Scientist: The target is molybdopterin-guanine dinucleotide biosynthesis protein B from Aquificota.

Target sequence: MKVFQIVGYHNSGKTTLVEFLAEELKKRGYRVGYVKHDPKGKGITDKEGSDTHRVKPFTEKTALVSPGCLTLWWFKDFSLREVLKFFEDLDVVLVEGFKTERGFPKIAVGEIEDDLAGREEIIFRVRGGEDYKRVLEEVLKALKS

Starting minibinder: NKKKKKGRKRFMAEITIHLEGAEGLEAKTKNLIRAYRETDDPEEKEDVKEFIEFFMAAVEAYQKVNGDVTEEMKQQWFDELREAMQ

Backbone model:
Amino acid sequence: MKVFQIVGYHNSGKTTLVEFLAEELKKRGYRVGYVKHDPKGKGITDKEGSDTHRVKPFTEKTALVSPGCLTLWWFKDFSLREVLKFFEDLDVVLVEGFKTERGFPKIAVGEIEDDLAGREEIIFRVRGGEDYKRVLEEVLKALKS
Amino acid sequence: NKKKKKGRKRFMAEITIHLEGAEGLEAKTKNLIRAYRETDDPEEKEDVKEFIEFFMAAVEAYQKVNGDVTEEMKQQWFDELREAMQ
């Protein structure tokens, strides 16, 4: 399993790059994971107004059992490294944010954050959408090595 | 005092996992076995164990309404998970 951190200021285009990479990697048959730091709890992981959306904020664990699918929600304090252990069955994990983390290759989008840890781990700096294919080539190269 | 602590920053997380069919459940079983065996930190091992217990309960519920998981498959997965946690 390979891990790539995507870092940059809010609204720098991190999620747009992540979406492009995830789509292109999935098209090529890779199993892709995604981890995003959501410190303000703004993320939506189900349909707003659904039964799970209404109930799960009051649970530590929620399971949705469907025909042919099992969906699990687990709310707990974790380190990034603990979260990544649950993704080791995948080929590549895209980690958006976590600017204080070290030990993962980083793709920096826009200006480099003043408080970014592990600046020496930046493998590519994205200035705009024209860089997307080059970033994908670097990721594919790392996955094949 | 020369205590060396492995620094680890923790955050409140939502883990969301989608598992499609018996194949998805089997793949997650293998991942959890490896995760438990390869985790040395006692607190992290306990987190993996807690998830394994949650997963096993959820697989029981899945099996009751889905026919693609046989009793034999489930018992094999659970036996392997329990053995890993010994």
């Amino acid at each position: 399993m390979k891990v790539f951190q995507i870092v940059g200021y809010h609204n720098s285009g991190k999620t747009t790059l992540v979406e492009f990479l995830a789509e292109e990697l999935k098209k090529r048959g890779y199993r892709v994971g995604y981890v995003k730091h959501d410190p303000k709890g703004k993320g939506i992981t189900d349909k707003e107004g659904s039964d799970t959306h209404r109930v799960k904020p009051f649970t530590e664990k929620t399971a949705l059992v469907s025909p042919g699918c099992l969906t699990l929600w687990w709310f707990k304090d974790f380190s990034l490294r603990e979260v990544l252990k649950f993704f080791e069955d995948l080929d590549v994990v895209l980690v958006e944010g976590f600017k204080t983390e070290r030990g993962f290759p980083k793709i920096a989008v826009g200006e480099i954050e003043d408080d970014l840890a592990g600046r020496e781990e930046i493998i590519f700096r994205v200035r705009g959408g024209e860089d997307y294919k080059r970033v994908l080539e670097e990721v594919l190269k790392a996955l094949k090595s | 005092n020369k205590k060396k602590k492995k620094g680890r920053k923790r955050f409140m997380a939502e883990i969301t996992i989608h598992l499609e069919g018996a194949e998805g459940l089997e793949a997650k079983t293998k991942n959890l076995i490896r995760a438990y065996r390869e985790t040395d930190d006692p607190e992290e091992k306990e987190d993996v164990k807690e998830f394994i217990e949650f997963f096993m309960a959820a697989v029981e519920a899945y099996q009751k309404v889905n026919g693609d998981v046989t009793e034999e498959m489930k018992q094999q997965w659970f036996d392997e998970l329990r053995e890993a946690m010994q």

Every structure and every verdict on binding here comes from computational prediction rather than measurement.

The first candidate is Leu19→Trp + Thr39→Asp. Binder Leu19 pairs backbones with target Leu70 and rests against it, while binder Thr39 hydrogen-bonds to target Lys85. What happens?

Colleague: It underperforms the starting design in silico. Trp19 adds contact with target Leu72 and Asp39 forms a salt bridge with Lys85, but binder Arg10 and Met12 lose some packing. The local contacts don't explain the decline, and the start remains the working design.

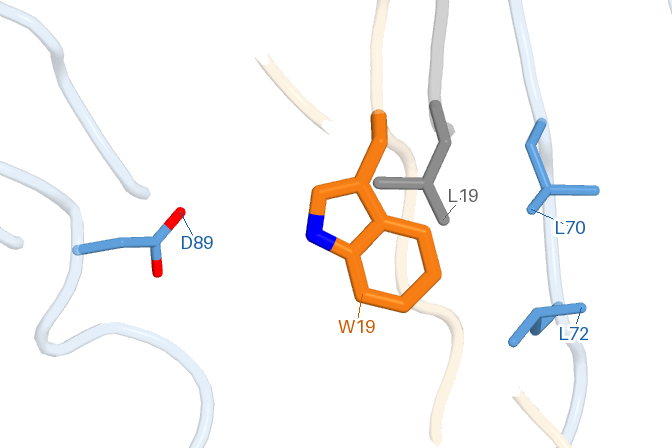
Leu19→Trp, with the old side chain gray, the new one orange and target Leu70, Leu72 and Asp89 blue. Throughout, dashed lines are the polar contacts of just the one model drawn; a bond that most other predictions lack is treated as absent in the text.

Scientist: And Glu14→Arg + Lys28→Arg? Glu14, on the binder's strand, contacts target Thr45, Lys56, Trp73 and Phe75. Lys28, in its first helix, bonds to target Asp89 and the Phe86 backbone.

Colleague: This underperforms badly in silico, with no reliable placement on the target. Reversing the charge beside Lys56 may turn a salt bridge into repulsion.

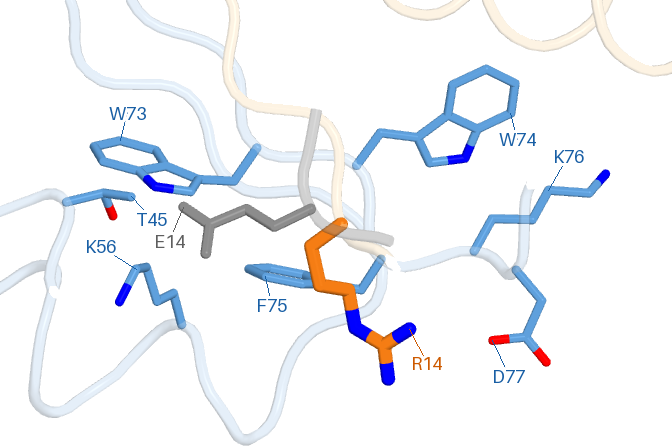
Glu14→Arg near target Thr45, Lys56, Trp73 and Phe75.

Scientist: What about Leu19→Gly + Ala61→Ile? Leu19 lies against target Leu70, and Ala61, in the binder's second helix, grazes target Val65.

Colleague: It underperforms by a wide margin in silico, and its docking is uncertain. Glycine probably sacrifices packing and loosens the strand, though the isoleucine may contribute.

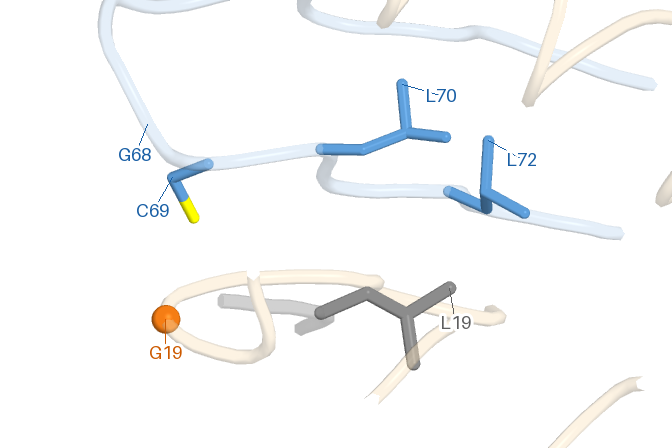
Leu19→Gly, overlaid on the earlier design's pose, near target Leu70 and Leu72.

Scientist: Next is Met12→Pro + Thr16→Glu, both on the strand. Met12 touches target Lys76 and Asp77, and Thr16 hydrogen-bonds to target Trp73.

Colleague: The pair outperforms in silico and enters the working design. Pro12 and Glu16 gain backbone hydrogen bonds to target Asp38 and Tyr34 respectively, and the Trp73 bond survives. The strand seems to pair better along its other edge, though neither replacement can be credited alone.

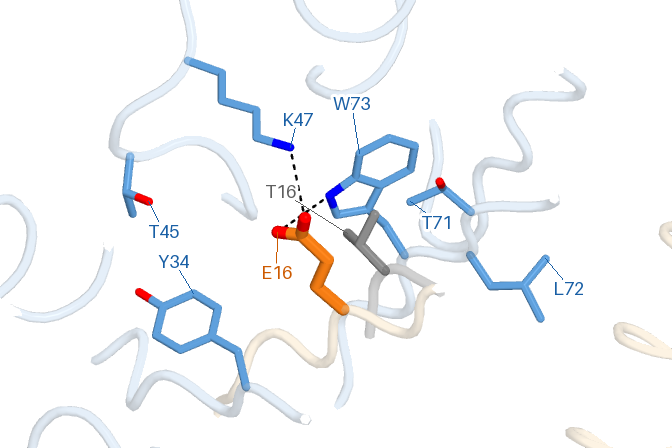
Thr16→Glu near target Tyr34, Thr45 and Trp73.

Scientist: How does Glu16→Asp + Phe54→Ala fare? Glu16 meets target Tyr34 and Trp73. Phe54, in the binder's second helix, covers target Lys61, Thr62 and Leu72.

Colleague: In silico it underperforms severely, leaving no trustworthy bound arrangement. Removing the ring plausibly leaves that patch uncovered.

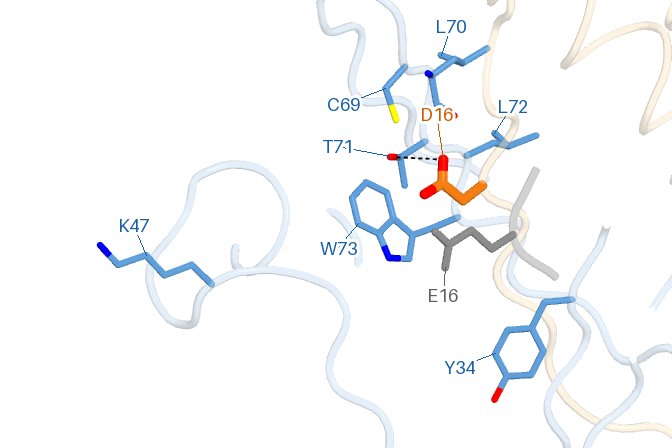
Glu16→Asp near target Tyr34, Lys47 and Trp73.

Scientist: And Gly21→Ser + Phe54→Asp? Gly21, in a binder loop, pairs backbones with target Gly68, and Phe54 covers that same patch.

Colleague: It also underperforms heavily in silico, without a dependable pose. Aspartate is probably a poor neighbor for target Leu72, and serine may strain the loop.

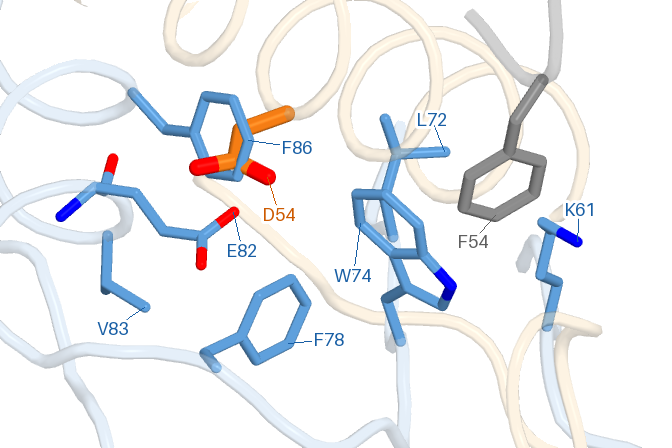
Phe54→Asp, overlaid on the earlier design's pose, near target Lys61, Leu72 and Trp74.

Scientist: Take Ile15→Glu + Ala27→Val. Binder Ile15 pairs backbones with target Trp74 and sits among target Phe78, Val83, Phe86 and Phe87. Ala27, in the first helix, brushes target Asp89.

Colleague: That greatly underperforms in silico and cannot be placed reliably. Burying a charge in such an oily pocket is the likely cost.

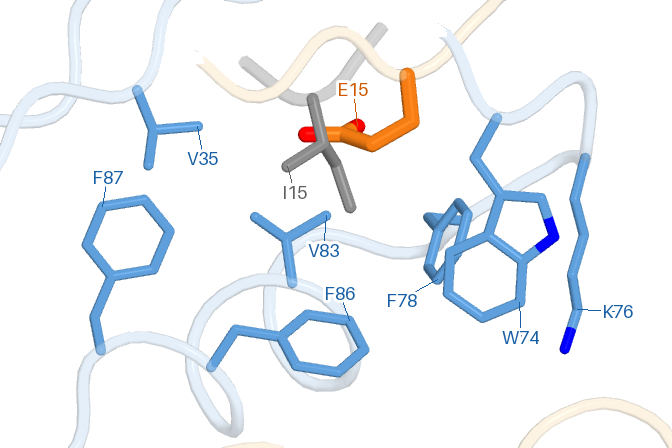
Ile15→Glu among target Phe78, Val83, Phe86 and Phe87.

Scientist: What of Glu16→Asp + Asp47→Ala? Glu16 bonds to target Tyr34 and Trp73. Asp47, in the second helix, forms a salt bridge with target Lys76 but lies near like-charged target Glu82.

Colleague: It underperforms in silico. Asp16 keeps Trp73 and reaches target Thr45, but the backbone bonds to target Tyr34 and Asp38 disappear, as does the salt bridge. Those losses may outweigh any relief from repulsion.

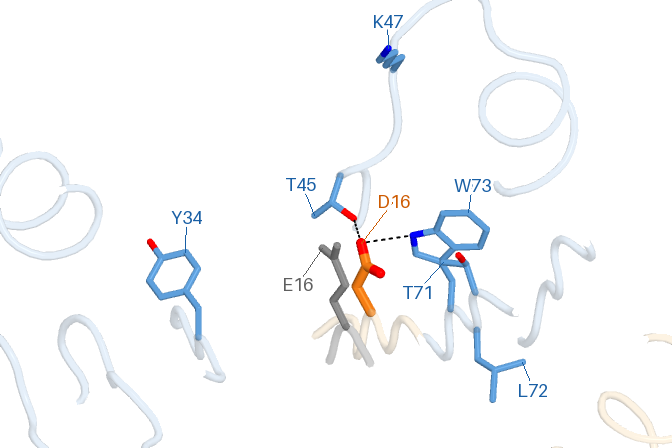
Glu16→Asp beside target Tyr34, Thr45 and Trp73.

Scientist: Then Glu20→Lys + Phe54→Ser? Glu20, at the strand's end, forms a salt bridge with target Lys26, while Phe54 rests on target Lys61, Thr62 and Leu72.

Colleague: In silico, this one underperforms sharply. Lys20 loses the bridge, and Ser54 hydrogen-bonds to Lys61 but gives up Thr62 and Leu72. A polar bond seems a poor substitute for the ring's coverage.

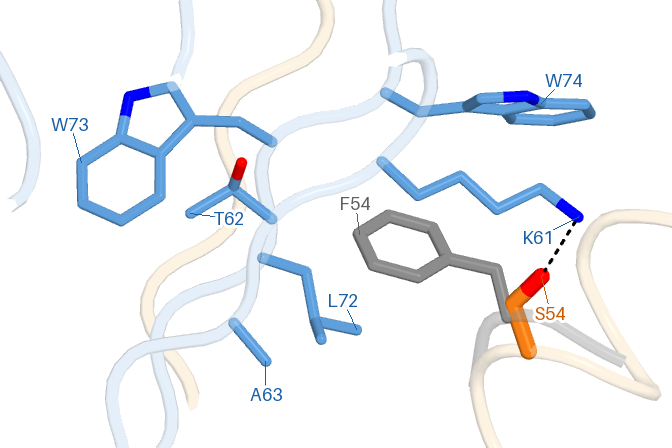
Phe54→Ser near target Lys61, Thr62 and Leu72.

Scientist: How about Gly7→Gln + Leu19→Asp? Gly7, in the binder's opening loop, skims target Ser79 and Arg81, and Leu19 leans on target Leu70.

Colleague: It underperforms markedly in silico, with its position unresolved. A charge against nonpolar Leu70 is the likelier culprit.

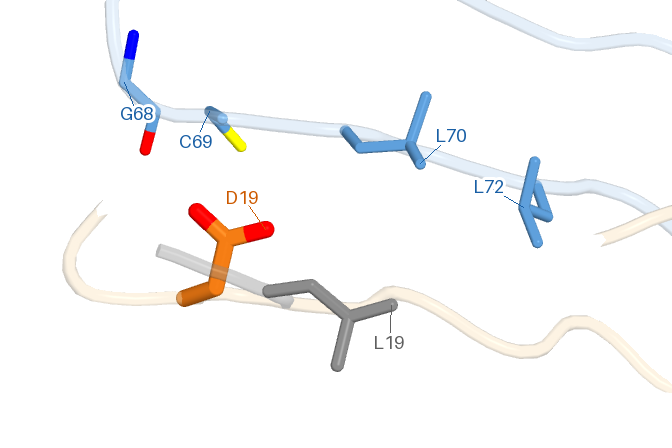
Leu19→Asp near target Cys69, Leu70 and Leu72.

Scientist: And Lys4→Asn + Phe11→Val? Binder Lys4 has no lasting target contact. Phe11, on the strand, touches target His37 and Phe98 and pairs backbones with target Phe78.

Colleague: This candidate outperforms in silico, so both replacements carry forward. Val11 preserves those contacts, and binder Ala13 regains packing against Phe78. Valine's preference for strands may help, though its effect isn't isolated.

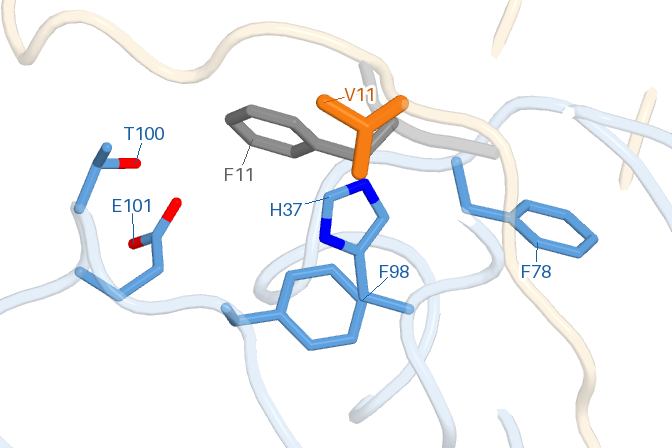
Phe11→Val near target His37, Phe78 and Phe98.

Scientist: What does Glu20→Tyr + Glu83→Lys do? Binder Glu20 now only brushes target Gly68, and Glu83, in the third helix, has no persistent target partner.

Colleague: It outperforms in silico and becomes the working design. Tyr20 settles against target Cys69, and binder Val65 meets target Val65. Added packing is a plausible reason, though Lys83 could act indirectly despite lacking steady contact.

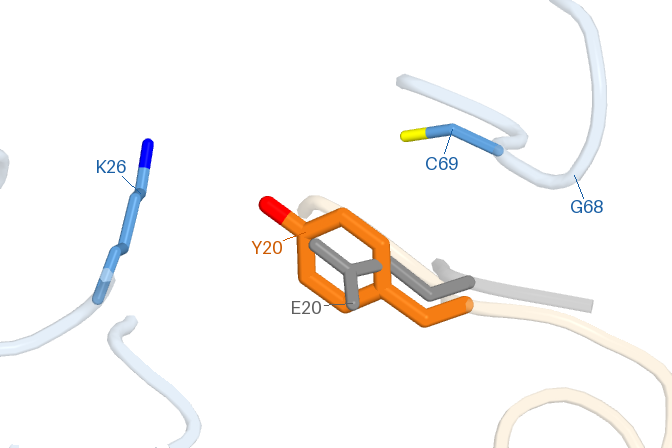
Glu20→Tyr near target Lys26, Gly68 and Cys69.

Scientist: Consider Leu19→His + Glu44→Asn. Leu19 still touches target Leu70. Glu44, in the second helix, forms a salt bridge with target Lys85 beside target Glu82.

Colleague: The result underperforms steeply in silico, with no convincing pose. Histidine may be too polar for Leu70, and asparagine cannot keep the salt bridge.

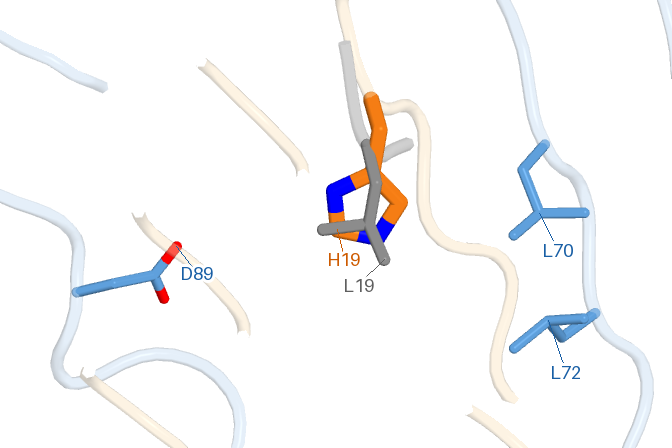
Leu19→His near target Leu70, Leu72 and Asp89.

Scientist: And Ala35→Glu + Phe54→Met? Ala35, in the first helix, just reaches target Lys85, and Phe54 covers target Lys61, Thr62 and Leu72.

Colleague: By a large margin, it underperforms in silico, and its contacts are uncertain. Even nonpolar methionine may not replace a flat ring, although Glu35 could also be responsible.

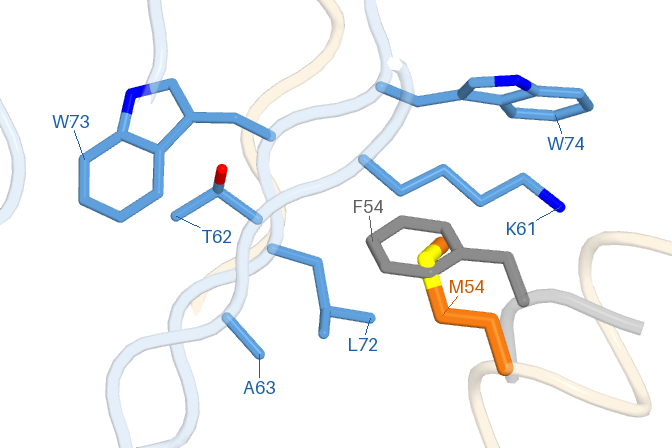
Phe54→Met near target Lys61, Thr62 and Leu72.

Scientist: Next comes Ala13→Asn + Lys28→Gln. Ala13, on the strand, pairs backbones with target Lys76 and touches target Phe78. Binder Lys28 holds target Phe86 and Asp89.

Colleague: It substantially underperforms in silico. Asn13 hydrogen-bonds to target Asp77 and Phe78, but Gln28 loses the Asp89 salt bridge and binder Arg10 loses its bridge to target Glu82. The new bonds apparently don't compensate.

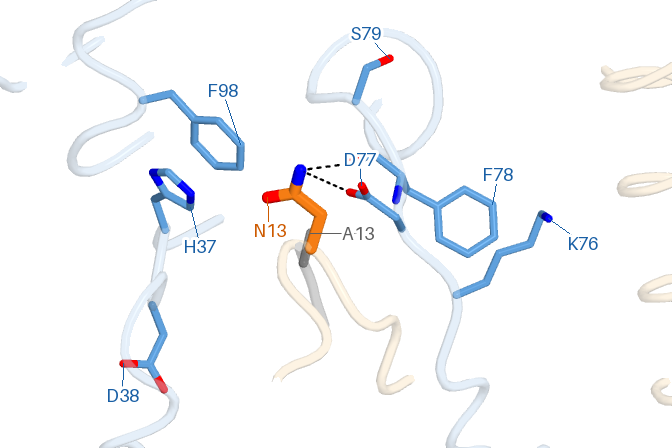
Ala13→Asn near target Lys76, Asp77 and Phe78.

Scientist: What about Asn31→Tyr + Glu44→Ser? Asn31, in the first helix, bonds to the backbone of target Lys85 and touches target Asp89. Binder Glu44 pairs with that lysine's charge.

Colleague: In silico it underperforms badly. Tyr31 keeps those contacts and adds a hydrogen bond to target Glu88, but Ser44 loses the salt bridge, which may matter more.

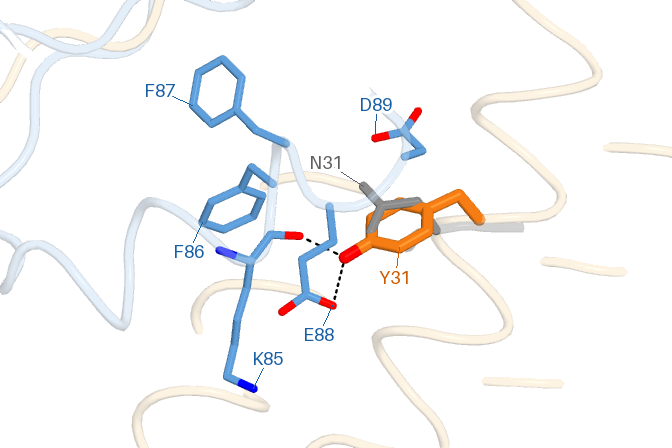
Asn31→Tyr near target Lys85, Glu88 and Asp89.

Scientist: And Lys28→Met + Asn31→Leu? Both binder residues touch target Asp89, and they bond to the backbones of target Phe86 and Lys85 respectively.

Colleague: The pair underperforms heavily in silico. Met28 has no stable target contact, Leu31 only rests against Phe86, and the strand loses backbone bonds to target Lys36 and Asp38. This end of the target helix probably needs polar partners.

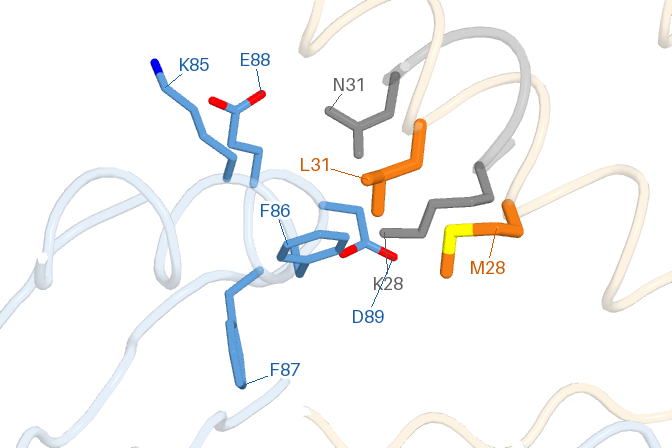
Lys28→Met + Asn31→Leu near target Lys85, Phe86 and Asp89.

Scientist: Which design is best overall?

Colleague: The twelfth candidate, which far outperforms the start in silico and has a confidently predicted interface. It carries Lys4→Asn + Phe11→Val + Met12→Pro + Thr16→Glu + Glu20→Tyr + Glu83→Lys.

Final sequence: NKKNKKGRKRVPAEIEIHLYGAEGLEAKTKNLIRAYRETDDPEEKEDVKEFIEFFMAAVEAYQKVNGDVTEEMKQQWFDELRKAMQ

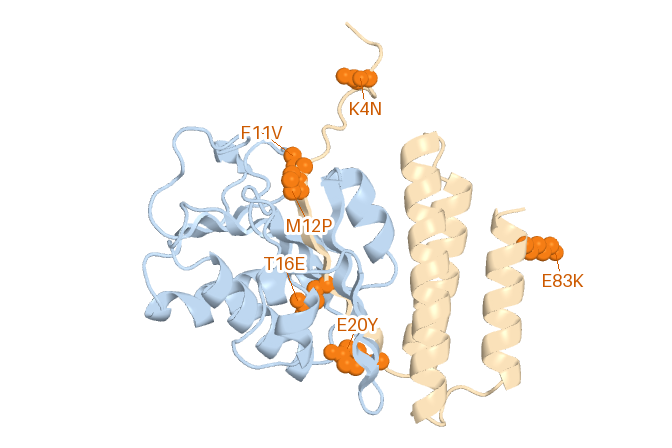
The whole final complex, with the target pale blue, the binder pale orange and side chains that differ from the start as orange spheres.

Scientist: So what does this target want from a binder?

Colleague: The predictions favor a strand paired on both edges, with target Tyr34 to Asp38 on one side and Leu70 to Phe78 on the other. Along it, they favor binder Val11, Pro12, small Ala13, glutamates at 14 and 16, and aromatic Tyr20. Aliphatic Ile15 and Leu19 suit the target's nonpolar surfaces, as does the ring of binder Phe54 over target Leu72.

Around that core, they favor polar partners: binder Lys28 for target Asp89, and binder Asn31 and Glu44 for target Lys85. They disfavor charge at binder position 15 or 19, shrinking Phe54, shortening Glu16, reversing Glu14's charge and removing those polar partners. Because replacements come in pairs, each preference is an inference, best supported at Leu19 and Phe54, where every alternative tried belongs to a candidate that underperforms in silico.